Editing a nanobody against a bacterial thioesterase

The target, a thioesterase from an Anaerolineales bacterium: MQRDDFSFWHRYQLNLHEVGGDGSLHDFHAVQLANAALSHFLRAHDCQLARLGTPPYFRTRWVTVELNPPAPFDSWLEFGVRVAGINEARVHFEVVAYRPDVVEPVLICQLEWEQVDRAGRPAPLTAAQIANLTGRAT

The starting nanobody: DVQLVESGGGLVQPGGSLRLSCAASESIVSDNDMAWYRQGPGEQRELVAVIFINGSLVYADSVKGRFTISRDNAKNMVYLLMSNLRPEDTAVYYCNRLIPGPWGQGTQVTVSS

Here is the predicted structure of the unmutated complex.
């Protein structure tokens, strides 16, 4: 996993409550920050996935998180977001976070979402949805 | 590293048919979801058709019922059969992985009388 694998970036400055006493990023905040970065990615790609009461909806199927060297309080993190795969109704996102000028990521998050209809049944992604997810940010 | 070579384009009259081929330099076709894209003059490249590893298909609304994507994993080939062609189908056609790698030169399709 290298920085050159990503074309979309989002910067975020850590807050005191997001790190532990040893300066490491808390696991539940890591997931929150990854989802926030993903939300910025989706907006930049014209993916309106967060409209309440309006299908199609997405649900999380699974999330994995790897946390690496401590991220000091008040650090800036650079979040890279990309689509790693699509399969019918499912989309796999990779979200990584780096400290500026540091090669090793402090956070690697993998997420799989599934599009569903109002009845909760899997709903395949349309060509337009796929094009937005895999295209350039606007 | 991976090379994709599109072919089969040409000049065709409205209502005509054409078959595009995409040859990959490695076993990319069997290992990836594959897609055809097109780019008209002064336009952005748009997704036309997708064939997933599991065989599922997706088409842009503008080509549903007229275009058919297929593949031959043994030959590492992807095809686009285009039927009932219209002037608005005029574009350079490209194949790629669904999550695109480097682009080939494409193949020109021109639909004109």
């Amino acid at each position: 996993m290298q920085r050159d694998d990503f074309s979309f970036w989002h910067r975020y400055q850590l807050n005191l409550h997001e790190v532990g006493g040893d300066g490491s990023l808390h696991d539940f905040h890591a997931v929150q920050l990854a989802n926030a970065a993903l939300s910025h990615f989706l907006r930049a790609h014209d993916c309106q996935l967060a409209r309440l009461g309006t299908p199609p909806y997405f649900r999380t199927r699974w999330v994995t998180v790897e946390l690496n060297p401590p991220a000091p309080f008040d650090s800036w993190l650079e979040f890279g977001v990309r689509v790693a795969g699509i399969n019918e109704a499912r989309v796999h996102f990779e979200v990584v976070a780096y400290r500026p000028d540091v090669v090793e990521p402090v956070l690697i998050c993998q997420l799989e979402w599934e599009q569903v209809d109002r009845a909760g049944r899997p709903a395949p992604l349309t060509a337009a949805q796929i094009a937005n997810l895999t295209g350039r940010a606007t | 590293d991976v090379q994709l070579v599109e072919s089969g384009g040409g000049l065709v009259q409205p209502g005509g048919s054409l078959r595009l081929s995409c040859a990959a330099s490695e076993s990319i076709v069997s290992d990836n979801d594959m897609a055809w894209y097109r780019q008209g003059p002064g336009e952005q490249r748009e997704l036309v058709a997708v064939i997933f590893i599991n065989g599922s298909l997706v088409y842009a609304d503008s080509v549903k019922g007229r275009f058919t994507i297929s593949r031959d994993n043994a030959k590492n080939m992807v095809y686009l059969l285009m039927s009932n062609l219209r002037p608005e189908d005029t574009a350079v056609y490209y194949c790629n992985r669904l999550i695109p790698g480097p682009w080939g030169q494409g193949t020109q399709v021109t639909v004109s009388s």

The site has two neighboring parts. A target strand runs through V83, A84, G85, I86 and N87 into a loop at E88, and a helix presents A127, I130, A131 and T134. Every structure and binding effect here, however plausible, is a prediction and not a measurement.

At the start, the binder's framework L47, CDR2 V58 and CDR3 L98 rest against that helix. Its F52 (CDR2) and I99 (CDR3) lie on the strand, while its N54 and S56 (CDR2) hydrogen-bond to the target's E88. Numbering runs sequentially along each chain, without an antibody scheme. Each step edits the best design so far, called the baseline.

The first step is L98->S, which is predicted to make the interaction weaker than the baseline's. The binder's leucine sits against target I130, and with serine the binder has no reliable placement. A small polar side chain probably leaves that greasy surface uncovered.

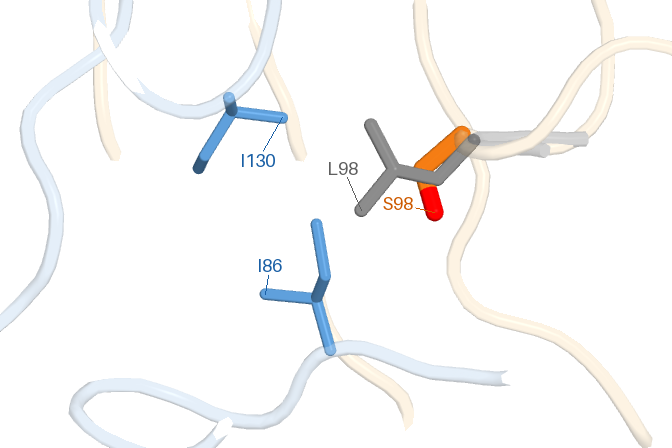
L98->S near target I86 and I130, overlaid on the baseline pose, with the old side chain gray, the new one orange and target residues blue. These views use one predicted model apiece and draw its polar contacts as dashes; the text follows the consensus of the predictions, so the two can differ.

In the N54->D/Y59->A/L98->I variant, the modelled interaction is weakened. The binder's position becomes uncertain, so the new contacts cannot be read. Aspartate puts a negative charge where asparagine bonded to the acidic target E88, isoleucine reshapes the contact with target I130, and alanine removes a CDR2 ring that grazed target A127. Any of these could contribute.

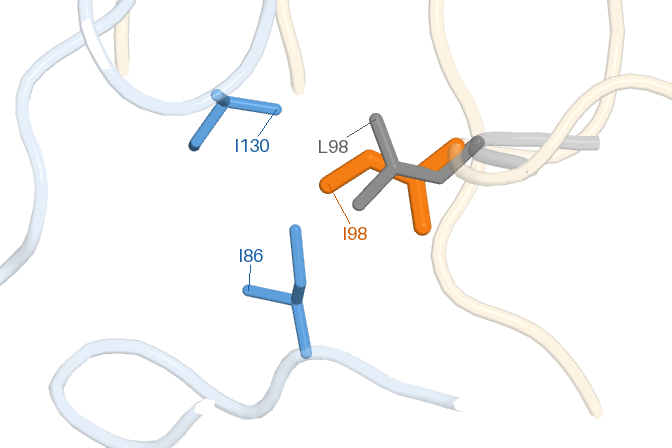
L98->I beside target I86 and I130.

Once F52->T/S56->N/I99->F is in the sequence, predicted affinity is lower. No dependable binding mode emerges. The edits remove the ring on target I86, alter a partner of target E88 and add bulk over target V83 and A84, and their effects cannot be separated.

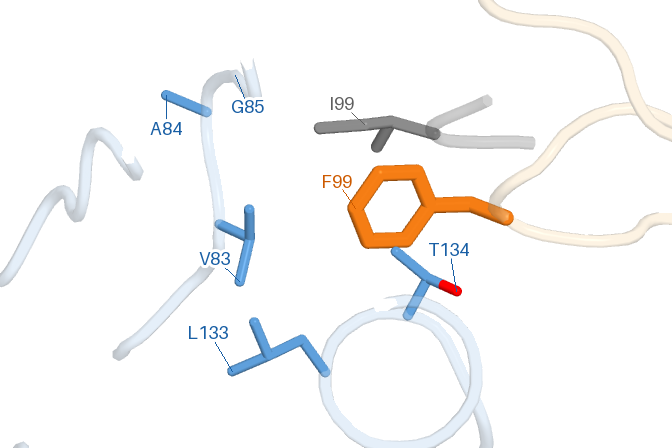
I99->F among target V83, A84, G85, L133 and T134.

The computed affinity conferred by F52->W/G101->T trails that of the baseline. Tryptophan enlarges the ring facing target I86, while the binder's G101, in CDR3, has no lasting target contact to lose. Glycine allows backbone shapes that threonine resists, so the loop may be disturbed, but the placement is too uncertain to blame either edit.

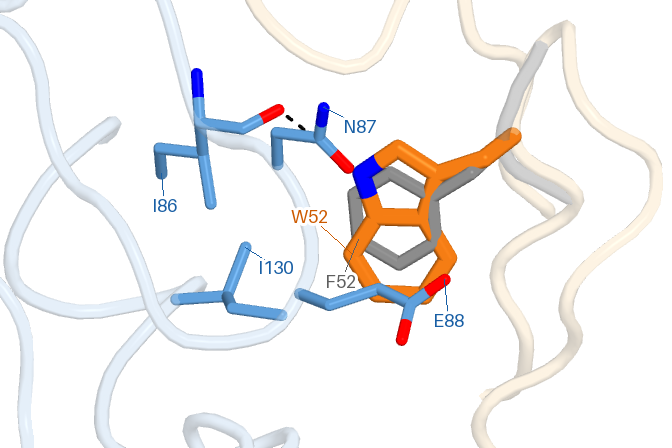
F52->W beside target I86, N87, E88 and I130.

If V58->K is made, binding is expected to be poorer. The binder's valine lies against target A127, and with lysine the complex no longer settles into a clear arrangement. A long, charged side chain seems a poor substitute at this small nonpolar contact.

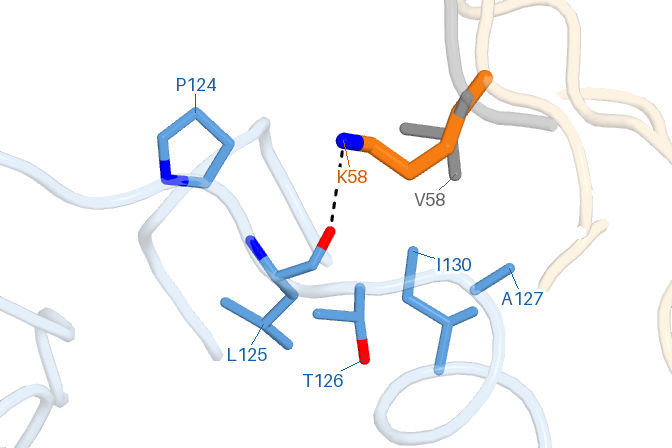
V58->K near target P124, L125, T126, A127 and I130.

Carrying L98->F, the binder is predicted to attach less firmly. Phenylalanine is hydrophobic like leucine, yet the fit against target I130 gives way to an uncertain pose. Together with the serine result, this suggests that shape matters here as well as greasiness.

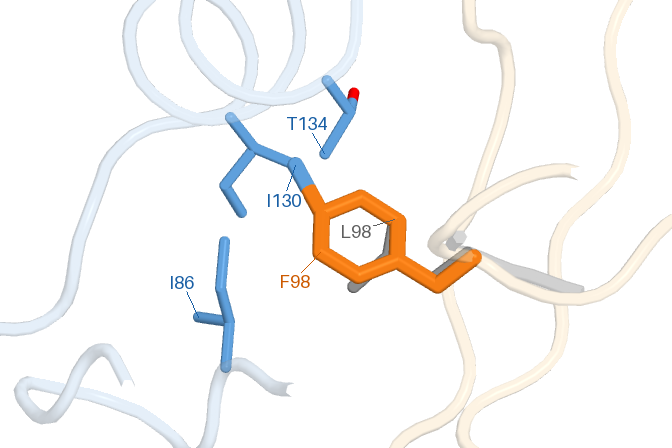
L98->F beside target I86, I130 and T134.

Relative to the baseline, N32->S/F52->W/N54->S makes the predicted interaction stronger. Where phenylalanine touched only target I86, tryptophan also reaches N87, E88 and I130, spanning strand and helix. The binder's S54 keeps the hydrogen bond to target E88, and position 32 in CDR1 makes no persistent contact before or after. The broader ring is an appealing explanation, but it also appeared in a variant that ranked lower, so its companions may matter. All three edits enter the baseline, in which the binder's L98 also touches target I86 and its S56 only skims E88.

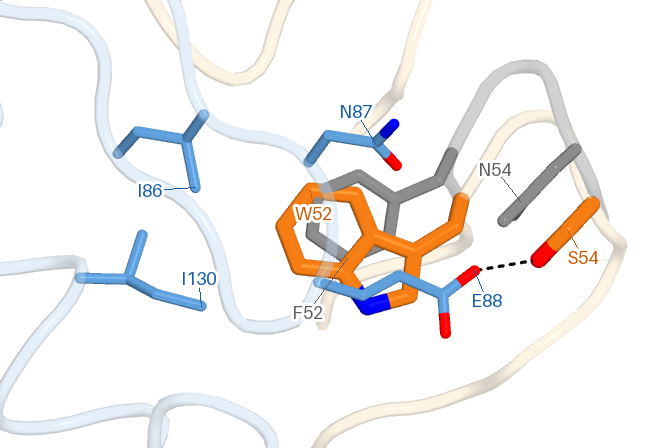
F52->W and N54->S with target I86, N87, E88 and I130.

In the S54->Y/S56->K/L98->W variant, the computed interaction is greatly weakened, and the binder has no trustworthy placement. Two small serines by target E88 and the leucine on target I86 and I130 all become much larger. Crowding is plausible, though it cannot be pinned on one position.

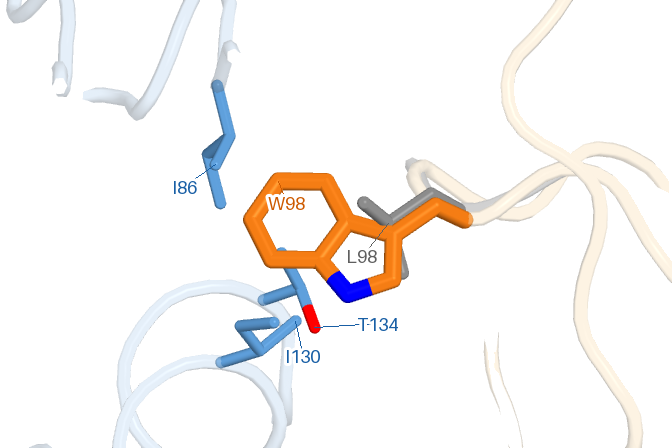
L98->W near target I86, I130 and T134, overlaid on the baseline pose.

Once S54->R/Y59->L/I99->L is in the sequence, predicted affinity is about unchanged. Despite its positive charge, arginine only brushes target E88, where serine made a hydrogen bond. The binder's position 59 still just grazes target A127, and its position 99 shifts from target V83, A84 and G85 to T134. Gains and losses may cancel, and the baseline stays.

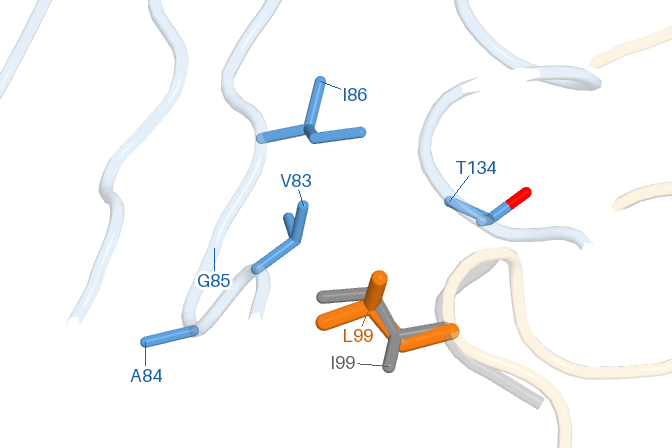
I99->L with target V83, A84, G85, I86 and T134.

The modelled affinity conferred by Y59->L/L98->F falls far short of the baseline's. No clear pose remains. The binder's Y59 had only a marginal contact with target A127, and leucine there was tolerated in the previous step. Suspicion falls on phenylalanine by target I86 and I130, which already fared poorly alone.

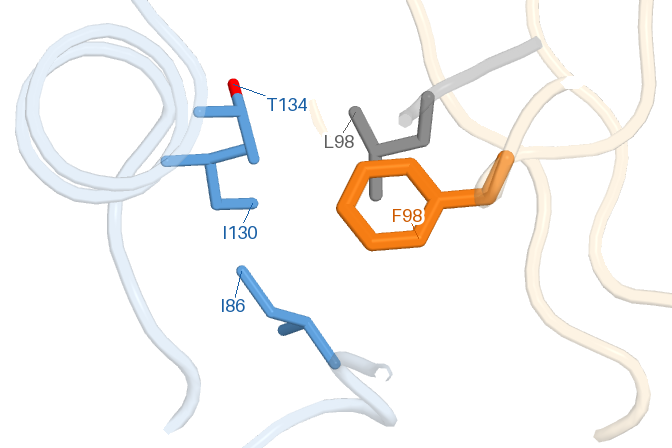
L98->F next to target I86, I130 and T134.

If S56->D is made, binding is expected to be much poorer. The binder's serine hardly touches target E88, yet aspartate leaves the whole complex poorly defined. Repulsion between two carboxylates is the likely reason: even a light contact can restrict which charges fit.

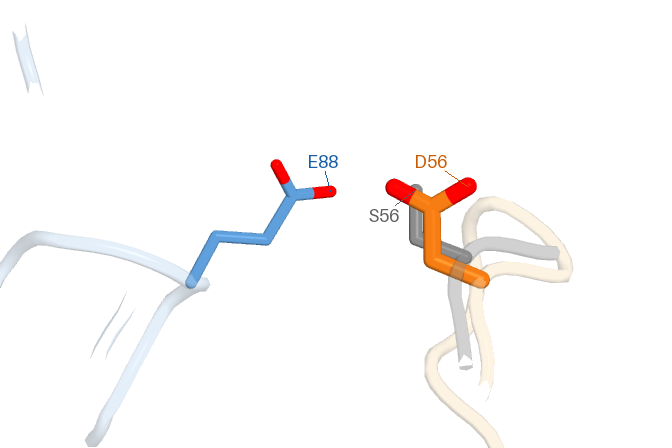
S56->D beside target E88.

Carrying I99->L alone, the binder is predicted to attach more firmly. Isoleucine covered target V83, A84 and G85, whereas leucine gives up V83 and adds I86 and T134. Moving the branch point one carbon outward appears, in this setting, to let the side chain reach both strand and helix. The edit joins the baseline.

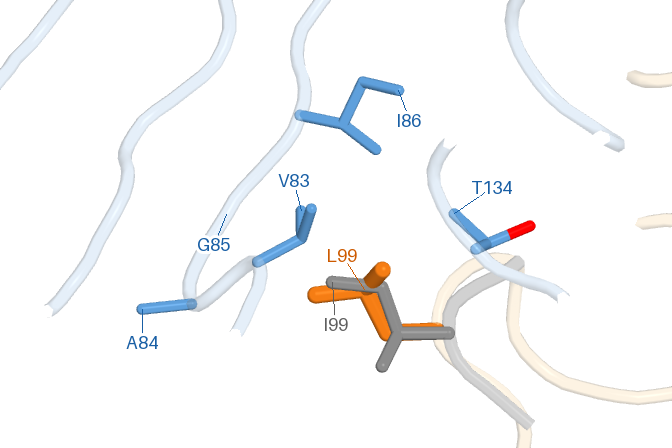
I99->L among target V83, A84, G85, I86 and T134.

Relative to the baseline, D33->E/S54->N makes the modelled interaction weaker. The edited residues keep their contacts: the binder's position 33, in CDR1, still skims target I86, and 54 still bonds to target E88. The losses are in CDR3, where L98 leaves target I86 and L99 leaves G85 and I86. The larger side chains may nudge the binder off the strand.

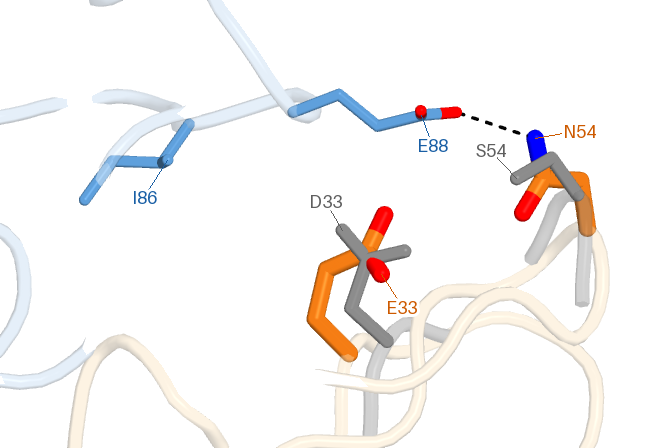
S54->N and D33->E near target I86 and E88.

In the D33->N/L57->T variant, the predicted interaction is strengthened. Aspartate only grazed target I86, but asparagine hydrogen-bonds to its backbone and to target N87. The amide can donate hydrogen bonds, which a charged carboxylate cannot, and it removes a negative charge near target E88. The binder's position 57, in CDR2, has no stable contact either way, so N33 is the likelier contributor, though it is not tested alone. Meanwhile the binder's L99 trades target I86 for V83. Both edits are carried forward.

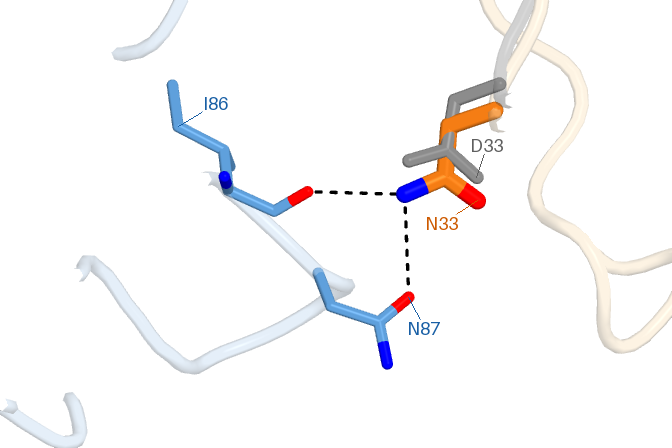
D33->N with target I86 and N87.

Once S54->K/L98->P/L99->Y is in the sequence, computed affinity is much lower. Lysine loses the hydrogen bond to target E88. Proline abandons target I86 and I130 for a faint touch on T134, and tyrosine retains only target A84 from leucine's patch. A new hydrogen bond from the binder's framework Y37 to target T134 apparently cannot make up for so much lost packing.

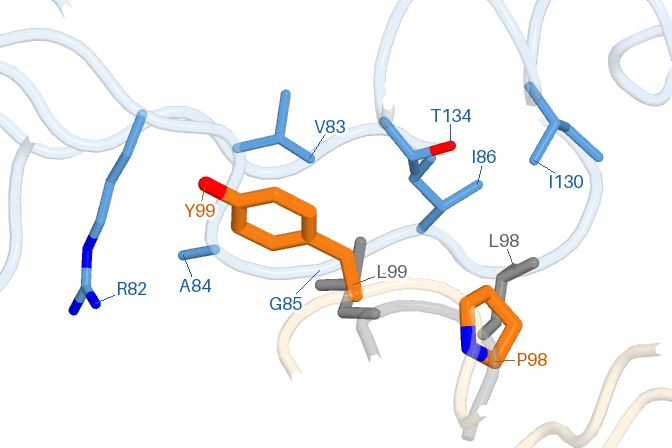
L99->Y and L98->P with target R82, V83, A84, G85, I86, I130 and T134.

The predicted affinity conferred by L99->I roughly equals that of the baseline. Isoleucine touches target G85 and I86 in place of V83, A84, G85 and T134. The contacts do not explain the tie, but leucine's earlier advantage seems to depend on the surrounding sequence. Leucine stays.

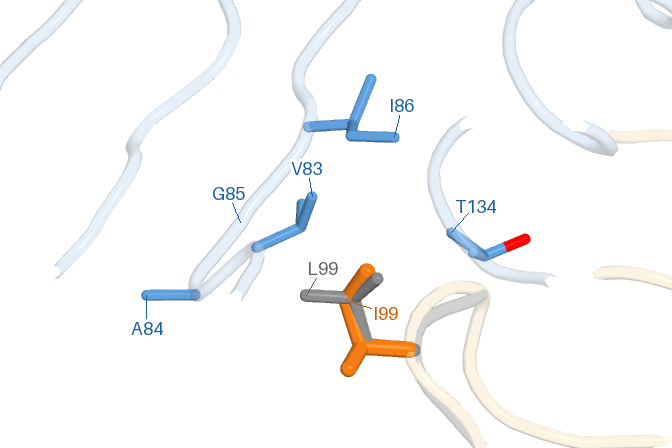
L99->I beside target V83, A84, G85, I86 and T134.

If S56->K/V58->S/Y59->D is made, binding is expected to be poorer. Lysine forms a salt bridge with target E88, but serine gives up valine's contacts with target T126 and A127, and aspartate loses tyrosine's light touch on A127. The binder's L99 also comes off target T134. Losing hold of the helix probably outweighs the new charge pair.

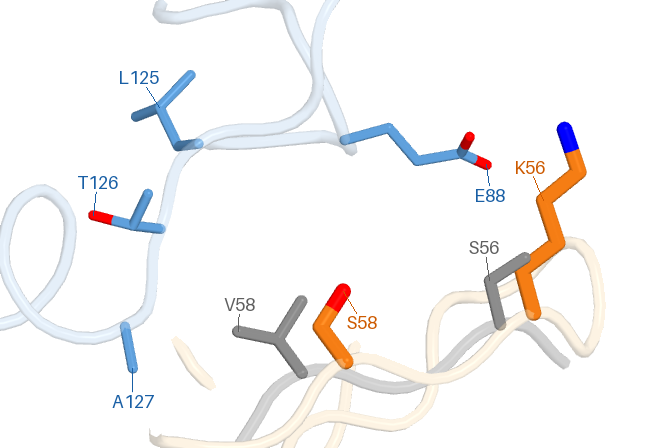
V58->S and S56->K near target E88, L125, T126 and A127.

Carrying W52->A/S54->R/V58->S, the binder is predicted to attach far less firmly, and its position cannot be established. The edits remove the ring spanning target I86, N87, E88 and I130, the serine bonded to E88 and the valine on T126 and A127. Since arginine at 54 was tolerated in another combination, the lost packing is the likelier cause.

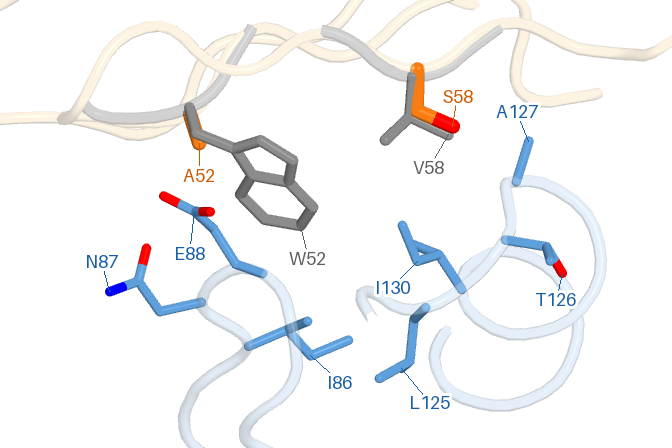
W52->A and V58->S near target I86, N87, E88, L125, T126, A127 and I130, overlaid on the baseline pose.

The best design overall carries N32->S/D33->N/F52->W/N54->S/L57->T/I99->L. It is predicted to bind far better than the starting nanobody, with a confidently modelled interface.

Its sequence: DVQLVESGGGLVQPGGSLRLSCAASESIVSDSNMAWYRQGPGEQRELVAVIWISGSTVYADSVKGRFTISRDNAKNMVYLLMSNLRPEDTAVYYCNRLLPGPWGQGTQVTVSS

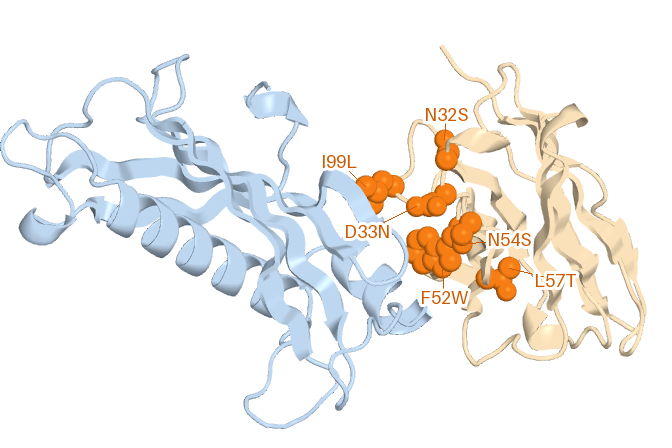
The final complex, with the target pale blue, the binder pale orange and side chains that differ from the start as orange spheres.

The predictions favor a binder that covers strand and helix together with well-fitted hydrophobic side chains. That means tryptophan at 52 across target I86, N87, E88 and I130, leucine at 98 on target I86 and I130, and leucine or isoleucine at 99 along the target strand. Valine at 58 holds target T126 and A127, supported by the never-edited L47 on A127 and I130. At the polar edge, they favor small neutral partners: asparagine at 33 for the target's I86 backbone and N87, and serine at 54 for its E88.

They argue most directly against serine or phenylalanine at 98, lysine at 58 and aspartate at 56. Aromatic rings at 99, small side chains at 52 and serine at 58 also look unfavorable, though only in combination with other edits. A new salt bridge or hydrogen bond is not expected to pay off when it comes at the cost of the hydrophobic packing.